The target is a KTSC domain-containing protein.

Target sequence: MERTPVSSSNISAIGYDADNQVLEVEFTNGSVYSYSGVPSGEYEGFMNADSKGKYLHANIKNRYSFIRL

Starting minibinder: MSAAERLAELLRRLRARELPPTEALRRELERLLAELMAEARTERAKNEIELFQIFFKGEFGTPDFDDYARFFVEFLERN

A model of the two together, with the target as the first chain:
């Protein structure tokens, strides 16, 4: 999955696979978390958020199953 | 006092403006976070601690830090 760089002090890049509903988040320490079952509306909300870090903590990290890659 | 209890106390006092965000305090919080990571027994706990370490490094001493500290204190109190 390709990840696109984003402007954030804590998140380096975000990737999304709409067919499989997989969201990948790369953090500034180089770690990558893969979130499963993420609908495209959530991805759009995440990408449009004023603070992606706060959005992640409020809406994503506890709602979707994940693995650390 | 456990690393978790000490972390929660220091983070609450920072948010309440009872402690300034000094370099000495930053180093103490980093040490406590490393201790907590070494004690973690589940992948969920390890991931919560790592996410906080990432956002701590980027946000300590900034206004946004208060929200990340609150999220982490809630995790500490639940676990």
């Amino acid at each position: 999955m390709e990840r696109t760089p984003v402007s954030s002090s804590n998140i380096s890049a975000i990737g999304y696979d709409a067919d499989n509903q997989v969201l990948e988040v790369e953090f500034t320490n180089g770690s990558v978390y893969s979130y499963s079952g993420v609908p495209s509306g959530e991805y759009e909300g995440f990408m449009n958020a004023d603070s992606k870090g706060k959005y992640l903590h409020a809406n994503i990290k506890n709602r979707y199953s994940f693995i650390r890659l | 006092m456990s690393a978790a209890e000490r972390l929660a106390e220091l983070l609450r006092r920072l948010r309440a403006r009872e402690l300034p965000p000094t370099e000495a305090l930053r180093r103490e919080l980093e040490r406590l976070l490393a201790e907590l990571m070494a004690e973690a027994r589940t992948e969920r706990a390890k991931n919560e601690i790592e996410l906080f370490q990432i956002f701590f490094k980027g946000e300590f001493g900034t206004p946004d830090f208060d929200d990340y500290a609150r999220f982490f204190v809630e995790f500490l109190e639940r676990n």

Every structure and binding outcome described here was computed, not measured in an experiment.

The first variant made the change Phe55→Ile in the binder's third helix, where the phenylalanine rested against the target's Asn10, Phe27, Gly53 and His57. Computed binding went down, and the starting design remained the running best. Isoleucine still reached Asn10 and His57 but lost Phe27 and Gly53, which suggests that a shorter, branched side chain could not cover as much of this patch as the ring did.

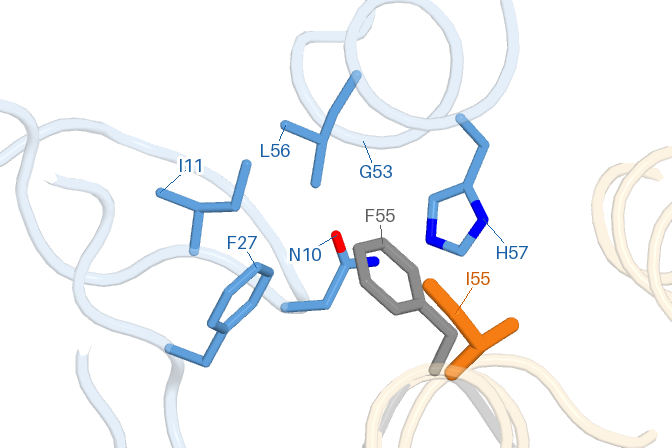
Phe55→Ile, with the old side chain in gray, the new one in orange, and target residues including Asn10, Phe27, Gly53 and His57 in blue. Only one of the repeated predictions is pictured each time, with dashes for its possible hydrogen bonds; the discussion ignores those that don't recur across predictions.

Next came Phe71→Asp in the fourth helix, replacing a ring that lay against the target's His57. Computed binding went up, making this the running best. The aspartate stayed in contact with His57 and added a hydrogen bond, so a polar partner probably suited the histidine better. The gain came even though the binder's Asp67 lost its salt bridge to the target's Lys54.

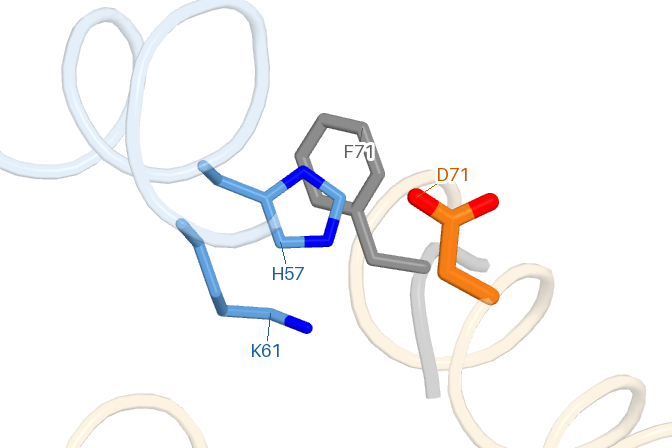
Phe71→Asp beside the target's His57 and Lys61.

Glu48→Asp and Glu50→Ile were tried together in the third helix. Glu48 formed a salt bridge with the target's Lys61, while Glu50 formed one with the target's Arg68 and hydrogen-bonded to its Asn29 and Tyr33. Computed binding went down sharply. The shorter Asp48 held no steady contact, and Ile50 merely leaned on Arg68. Lost polar interactions were the likely cause, though the two changes could not be separated.

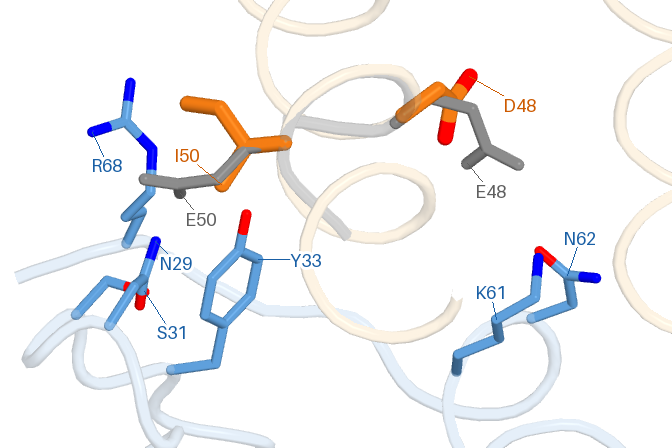
Glu48→Asp and Glu50→Ile, with target residues including Asn29, Tyr33, Lys61 and Arg68.

Another variant combined Glu50→Leu with Tyr68→Asp. Glu50 bonded to the target's Asn29, Tyr33 and Arg68. Tyr68, in the fourth helix, touched the target's Lys54 and His57 and hydrogen-bonded to the Lys54 backbone. Computed binding went far down. The binder could not be placed on the target with confidence, leaving no reliable new contacts to interpret.

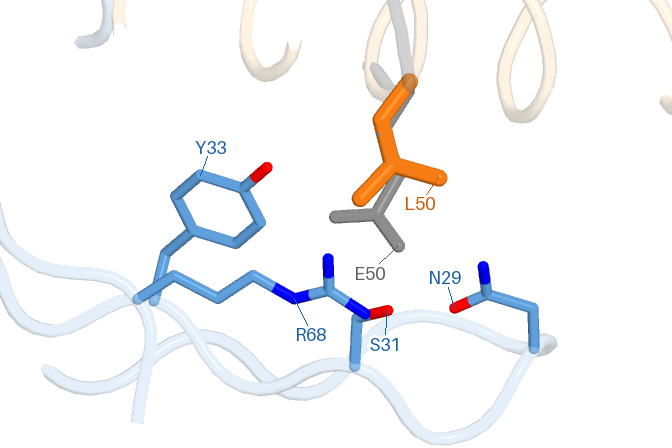
Glu50→Leu near the target's Asn29, Ser31, Tyr33 and Arg68.

Ala16→Asp in the first helix was paired with Asp67→Glu in the fourth. Ala16 had no lasting contact with the target, and Asp67 only grazed the target's His57. This pair sent computed binding down. Asp16 likewise made no steady contact and Glu67 still only brushed His57, so the contacts did not explain the decline.

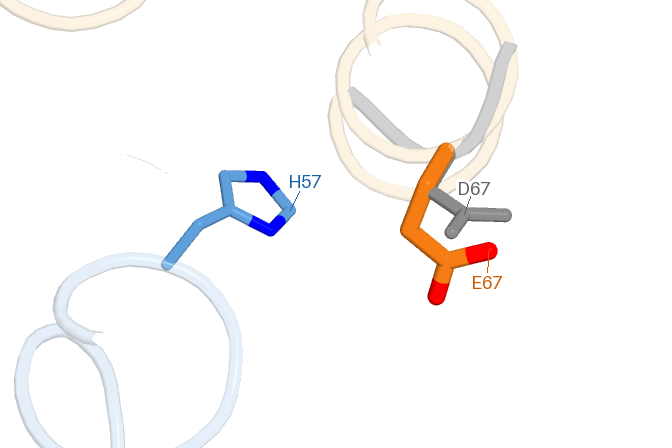
Asp67→Glu next to the target's His57.

Glu50→Leu was then made alone, replacing the glutamate that bonded to the target's Asn29, Tyr33 and Arg68. Computed binding went down steeply. Leucine sat against Tyr33 and Arg68, but a hydrocarbon side chain can form neither hydrogen bonds nor a salt bridge. The position appeared to depend on the carboxylate's chemistry, and filling the space was not enough.

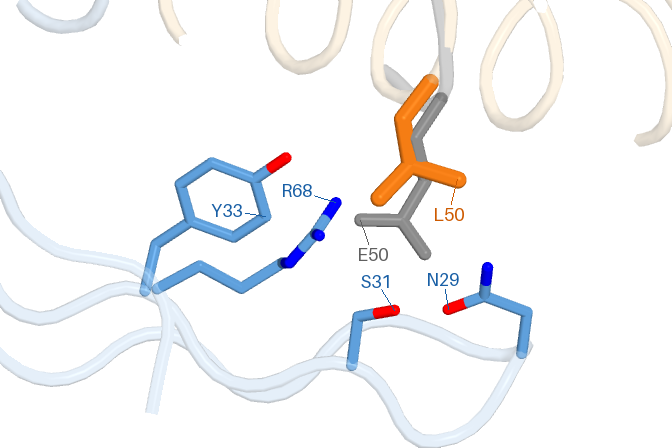
Glu50→Leu among the target's Asn29, Ser31, Tyr33 and Arg68.

Farther along the third helix, Gly58→Leu added a side chain where glycine had only skimmed the target's loop residues Ser9 and Asn10. Computed binding went down by a large margin. Leucine made contact with Ser9, but the binder's Ile54 and Glu59 no longer nestled against Asn10, and its Tyr68 lost the hydrogen bond to the target's Lys54 backbone. A bulky, greasy group beside this polar loop may have disturbed the surrounding fit.

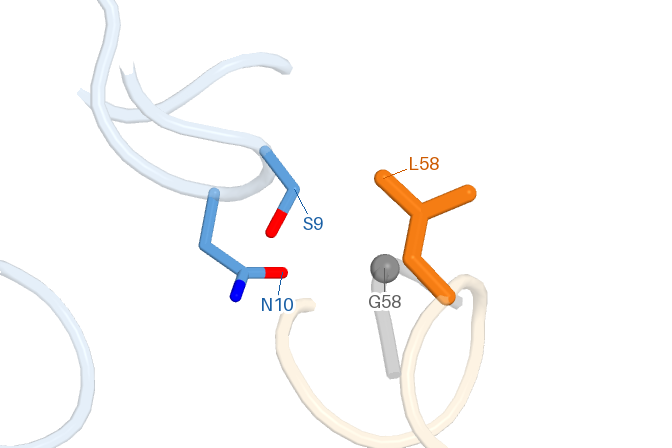
Gly58→Leu beside the target's Ser9 and Asn10.

Leu51→Phe and Gly58→Ser came together, both in the third helix. Leu51 lay against the target's Phe27, Tyr33 and Lys61, while Gly58 had its faint contact with the target's Ser9 and Asn10. Computed binding went up, and both changes joined Asp71 in the running best. Phe51 kept Phe27 and Lys61, gave up Tyr33 and reached the target's Leu56 and His57. Ser58 touched Ser9 and hydrogen-bonded to Asn10. The larger ring, the new hydrogen bond or both could have been responsible.

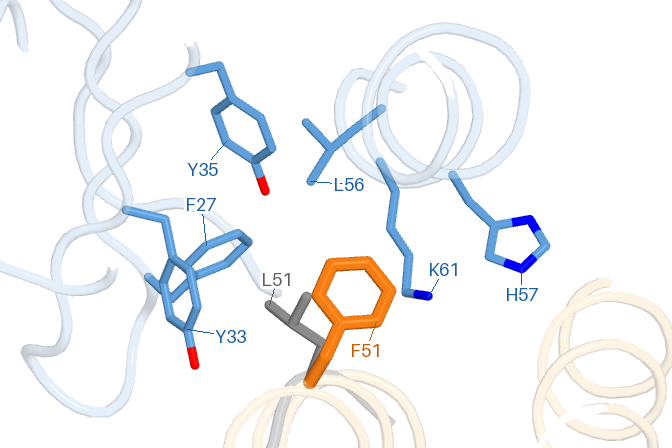
Leu51→Phe with target residues including Phe27, Tyr33, Leu56, His57 and Lys61.

On that design, Glu50→Leu was combined with Ser58→Asn. Glu50 still bonded to the target's Asn29, Tyr33 and Arg68, and Ser58 to the target's Asn10. Computed binding went a long way down. Leu50 retained only a contact with Arg68, while Asn58 hydrogen-bonded to the backbone of the target's Ser9 instead of to Asn10. Since Glu50→Leu had been so costly alone, the result said little about the asparagine.

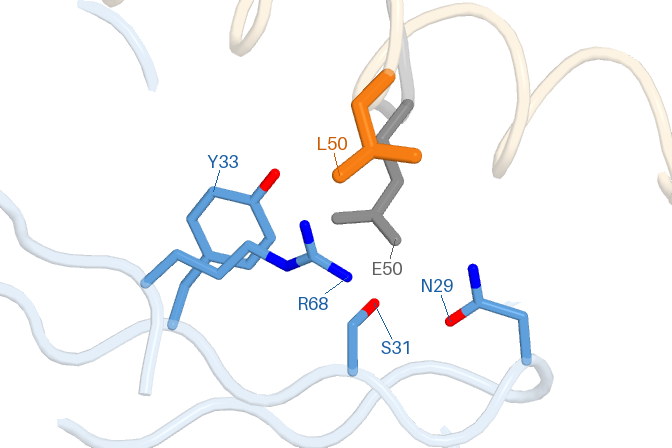
Glu50→Leu facing the target's Asn29, Ser31, Tyr33 and Arg68.

Ser58→Asp altered only the serine that touched the target's Ser9 and hydrogen-bonded to its Asn10. It drove computed binding sharply down. Aspartate stayed against Ser9 without bonding to Asn10, and the binder's Ile54 and Glu59 also lost interactions with Asn10. The loop seemed to accommodate a small, neutral hydroxyl better than a larger, charged group.

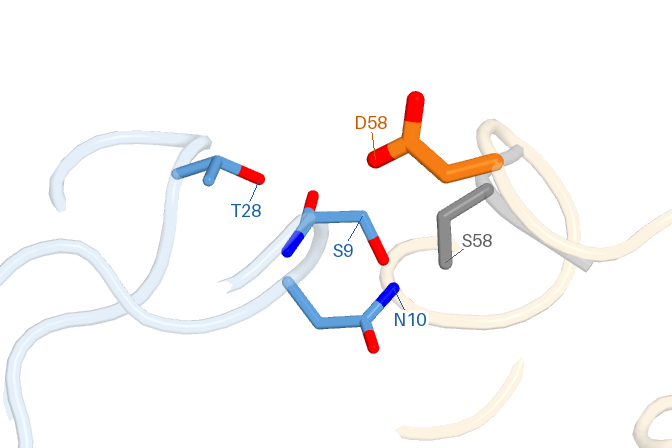
Ser58→Asp near the target's Ser9, Asn10 and Thr28.

In the fourth helix, Tyr68→Glu replaced a ring that by now rested only on the target's His57. Computed binding went down heavily. Glutamate kept that contact and even hydrogen-bonded to the histidine, while the binder's Glu59 lost its hydrogen bond to the target's Ser9. The new bond apparently could not replace a broad aromatic surface, although trading a ring for an acid had helped at binder position 71.

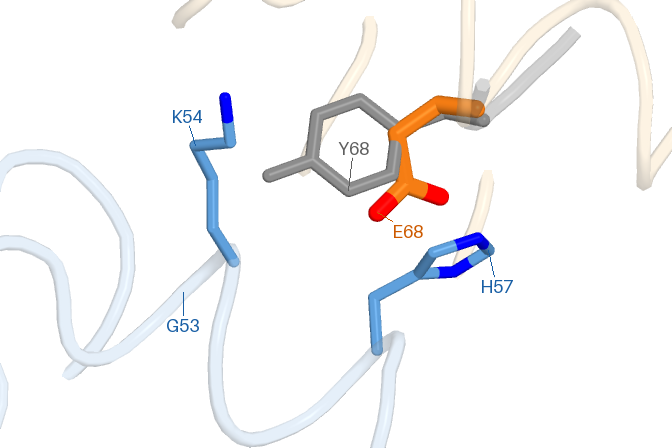
Tyr68→Glu with the target's Gly53, Lys54 and His57.

Asn47→Phe changed a third-helix residue that hydrogen-bonded to the target's Tyr33 and lay against both that ring and the target's Phe66. With this variant, computed binding went down. Phenylalanine touched Tyr33, Phe66 and also the target's Arg68, but made no hydrogen bond. Giving up a polar interaction without forming another probably outweighed the added contact.

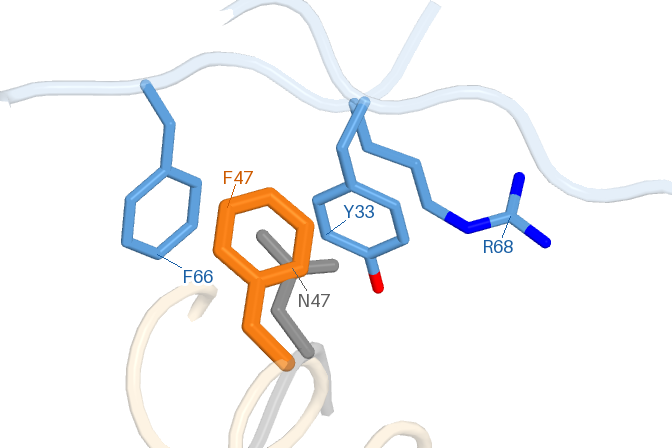
Asn47→Phe beside the target's Tyr33, Phe66 and Arg68.

Tyr68→Ser put a small polar residue in place of the tyrosine lying against the target's His57. Computed binding went far down. Serine scarcely reached the histidine, and the binder's Glu59 lost its hydrogen bonds to the target's Ser9 and Asn10. Together with the glutamate result, this suggested that the tyrosine helped seat the binder, with effects beyond its own contact.

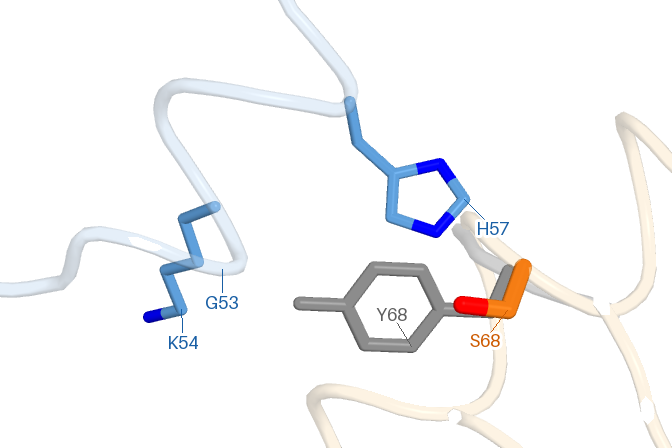
Tyr68→Ser near the target's Gly53, Lys54 and His57.

Asp67→Glu was next tried alone, lengthening a side chain that just brushed the target's His57. Computed binding stayed about the same, and the change was not kept. Glu67 made fuller contact with His57, to no evident benefit. This hinted that Ala16→Asp had caused the earlier pair's decline, though the running best had changed in between.

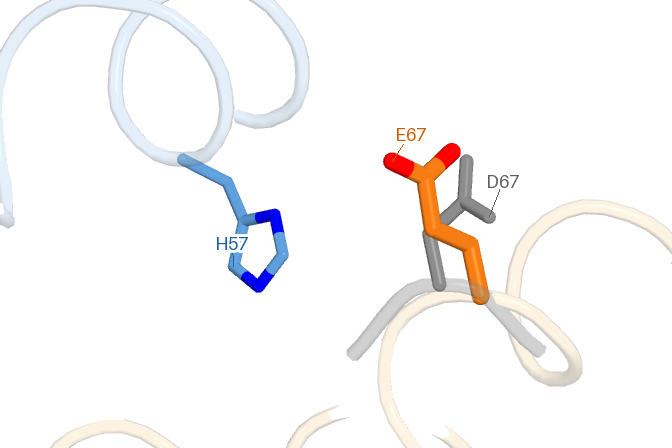
Asp67→Glu alongside the target's His57.

Glu50→Lys reversed the charge of the residue bonded to the target's Asn29, Tyr33 and Arg68. Computed binding went down steeply. Lysine made only glancing contact with those residues, and the hydrogen bonds and salt bridge were gone. Its positive charge was probably also unwelcome beside the arginine.

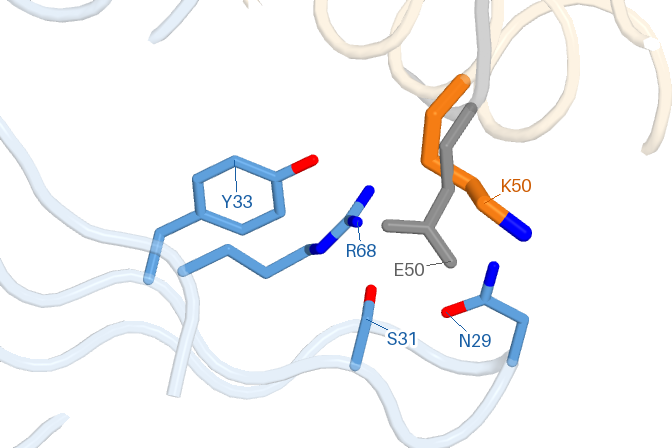
Glu50→Lys with the target's Asn29, Ser31, Tyr33 and Arg68.

Asn47→Tyr replaced the asparagine that hydrogen-bonded to the target's Tyr33 and touched its Phe66. Computed binding went up, and the variant became the running best. Tyrosine lay against the target's Tyr33, Tyr35, Lys61 and Phe66, with hydrogen bonds to Tyr35 and the Lys61 backbone. Because phenylalanine had fared worse here on the same design, the hydroxyl was the likely difference, letting the ring add surface while still making polar bonds.

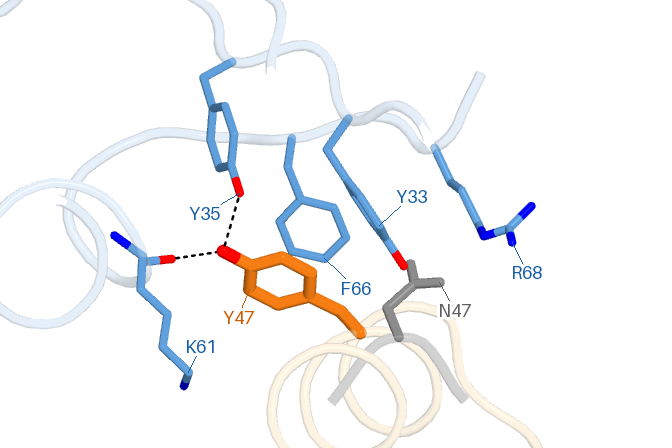
Asn47→Tyr among the target's Tyr33, Tyr35, Lys61, Phe66 and Arg68.

Arg44→Ile in the third helix was paired with Asp67→Leu in the fourth. Arg44 leaned on the target's Phe66, and Asp67 grazed the target's His57. Computed binding was essentially unchanged, so neither was carried forward. Ile44 hardly reached Phe66, whereas Leu67 settled against His57. A small loss and a small gain may have cancelled, or neither change mattered much.

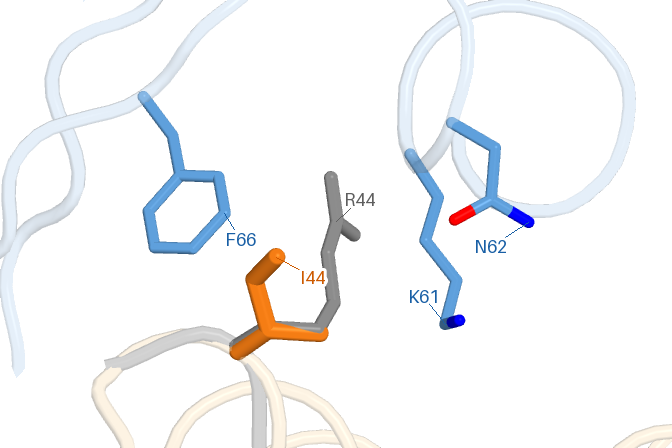
Arg44→Ile near the target's Lys61, Asn62 and Phe66.

Phe55→Glu was combined with Asp67→Phe. Phe55 covered the target's Asn10, Phe27 and Gly53, while Asp67 lightly touched the target's His57. Computed binding went down sharply. Glu55 exchanged the ring's contacts for a hydrogen bond to His57, and Phe67 rested on the same histidine. Putting a charge in place of the ring at 55 was the likelier cause, given the earlier isoleucine result, but neither change was tested alone.

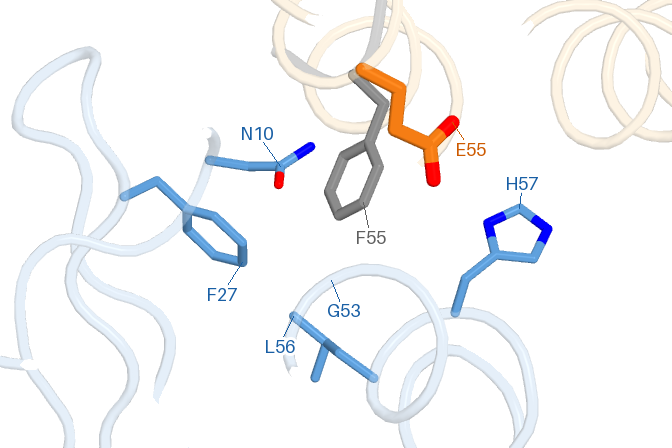
Phe55→Glu with the target's Asn10, Phe27, Gly53, Leu56 and His57.

The best design overall carried Asn47→Tyr, Leu51→Phe, Gly58→Ser and Phe71→Asp. Its computed binding was far above that of the starting design, and its interface was predicted with confidence.

Final sequence: MSAAERLAELLRRLRARELPPTEALRRELERLLAELMAEARTERAKYEIEFFQIFFKSEFGTPDFDDYARDFVEFLERN

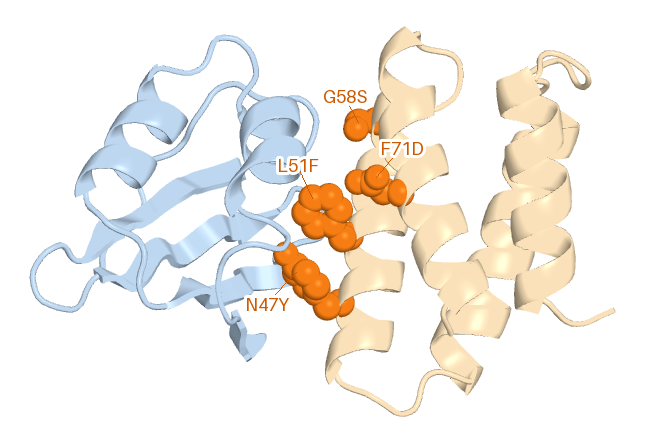
The whole final complex, with the target in pale blue, the binder in pale orange and the side chains that differ from the start as orange spheres.

For this target, the predictions favor a binder whose third helix combines large nonpolar side chains with well-placed polar groups. The binder's Phe51, Ile54 and Phe55 gathered around the target's Phe27. Binder position 47 did best with tyrosine, whose ring and hydroxyl engaged the region around the target's Tyr35 and Lys61. Position 50 called for glutamate, bonding to the target's Asn29, Tyr33 and Arg68. Position 58 suited a small, neutral serine beside the target's Ser9 and Asn10, although its gain over glycine was never separated from that of Phe51.

In the fourth helix, the predictions favor tyrosine at 68 and aspartate at 71, both against the target's His57. The binder's Asp64 and Glu48 formed salt bridges with the target's Lys54 and Lys61, respectively, though neither was changed alone. Positions 44 and 67 appeared more tolerant.

The changes to avoid, by these predictions, are a nonpolar or positive residue at binder position 50, a bulky or acidic one at 58, a ring without a hydroxyl at 47, and loss of the aromatic ring at 55 or 68.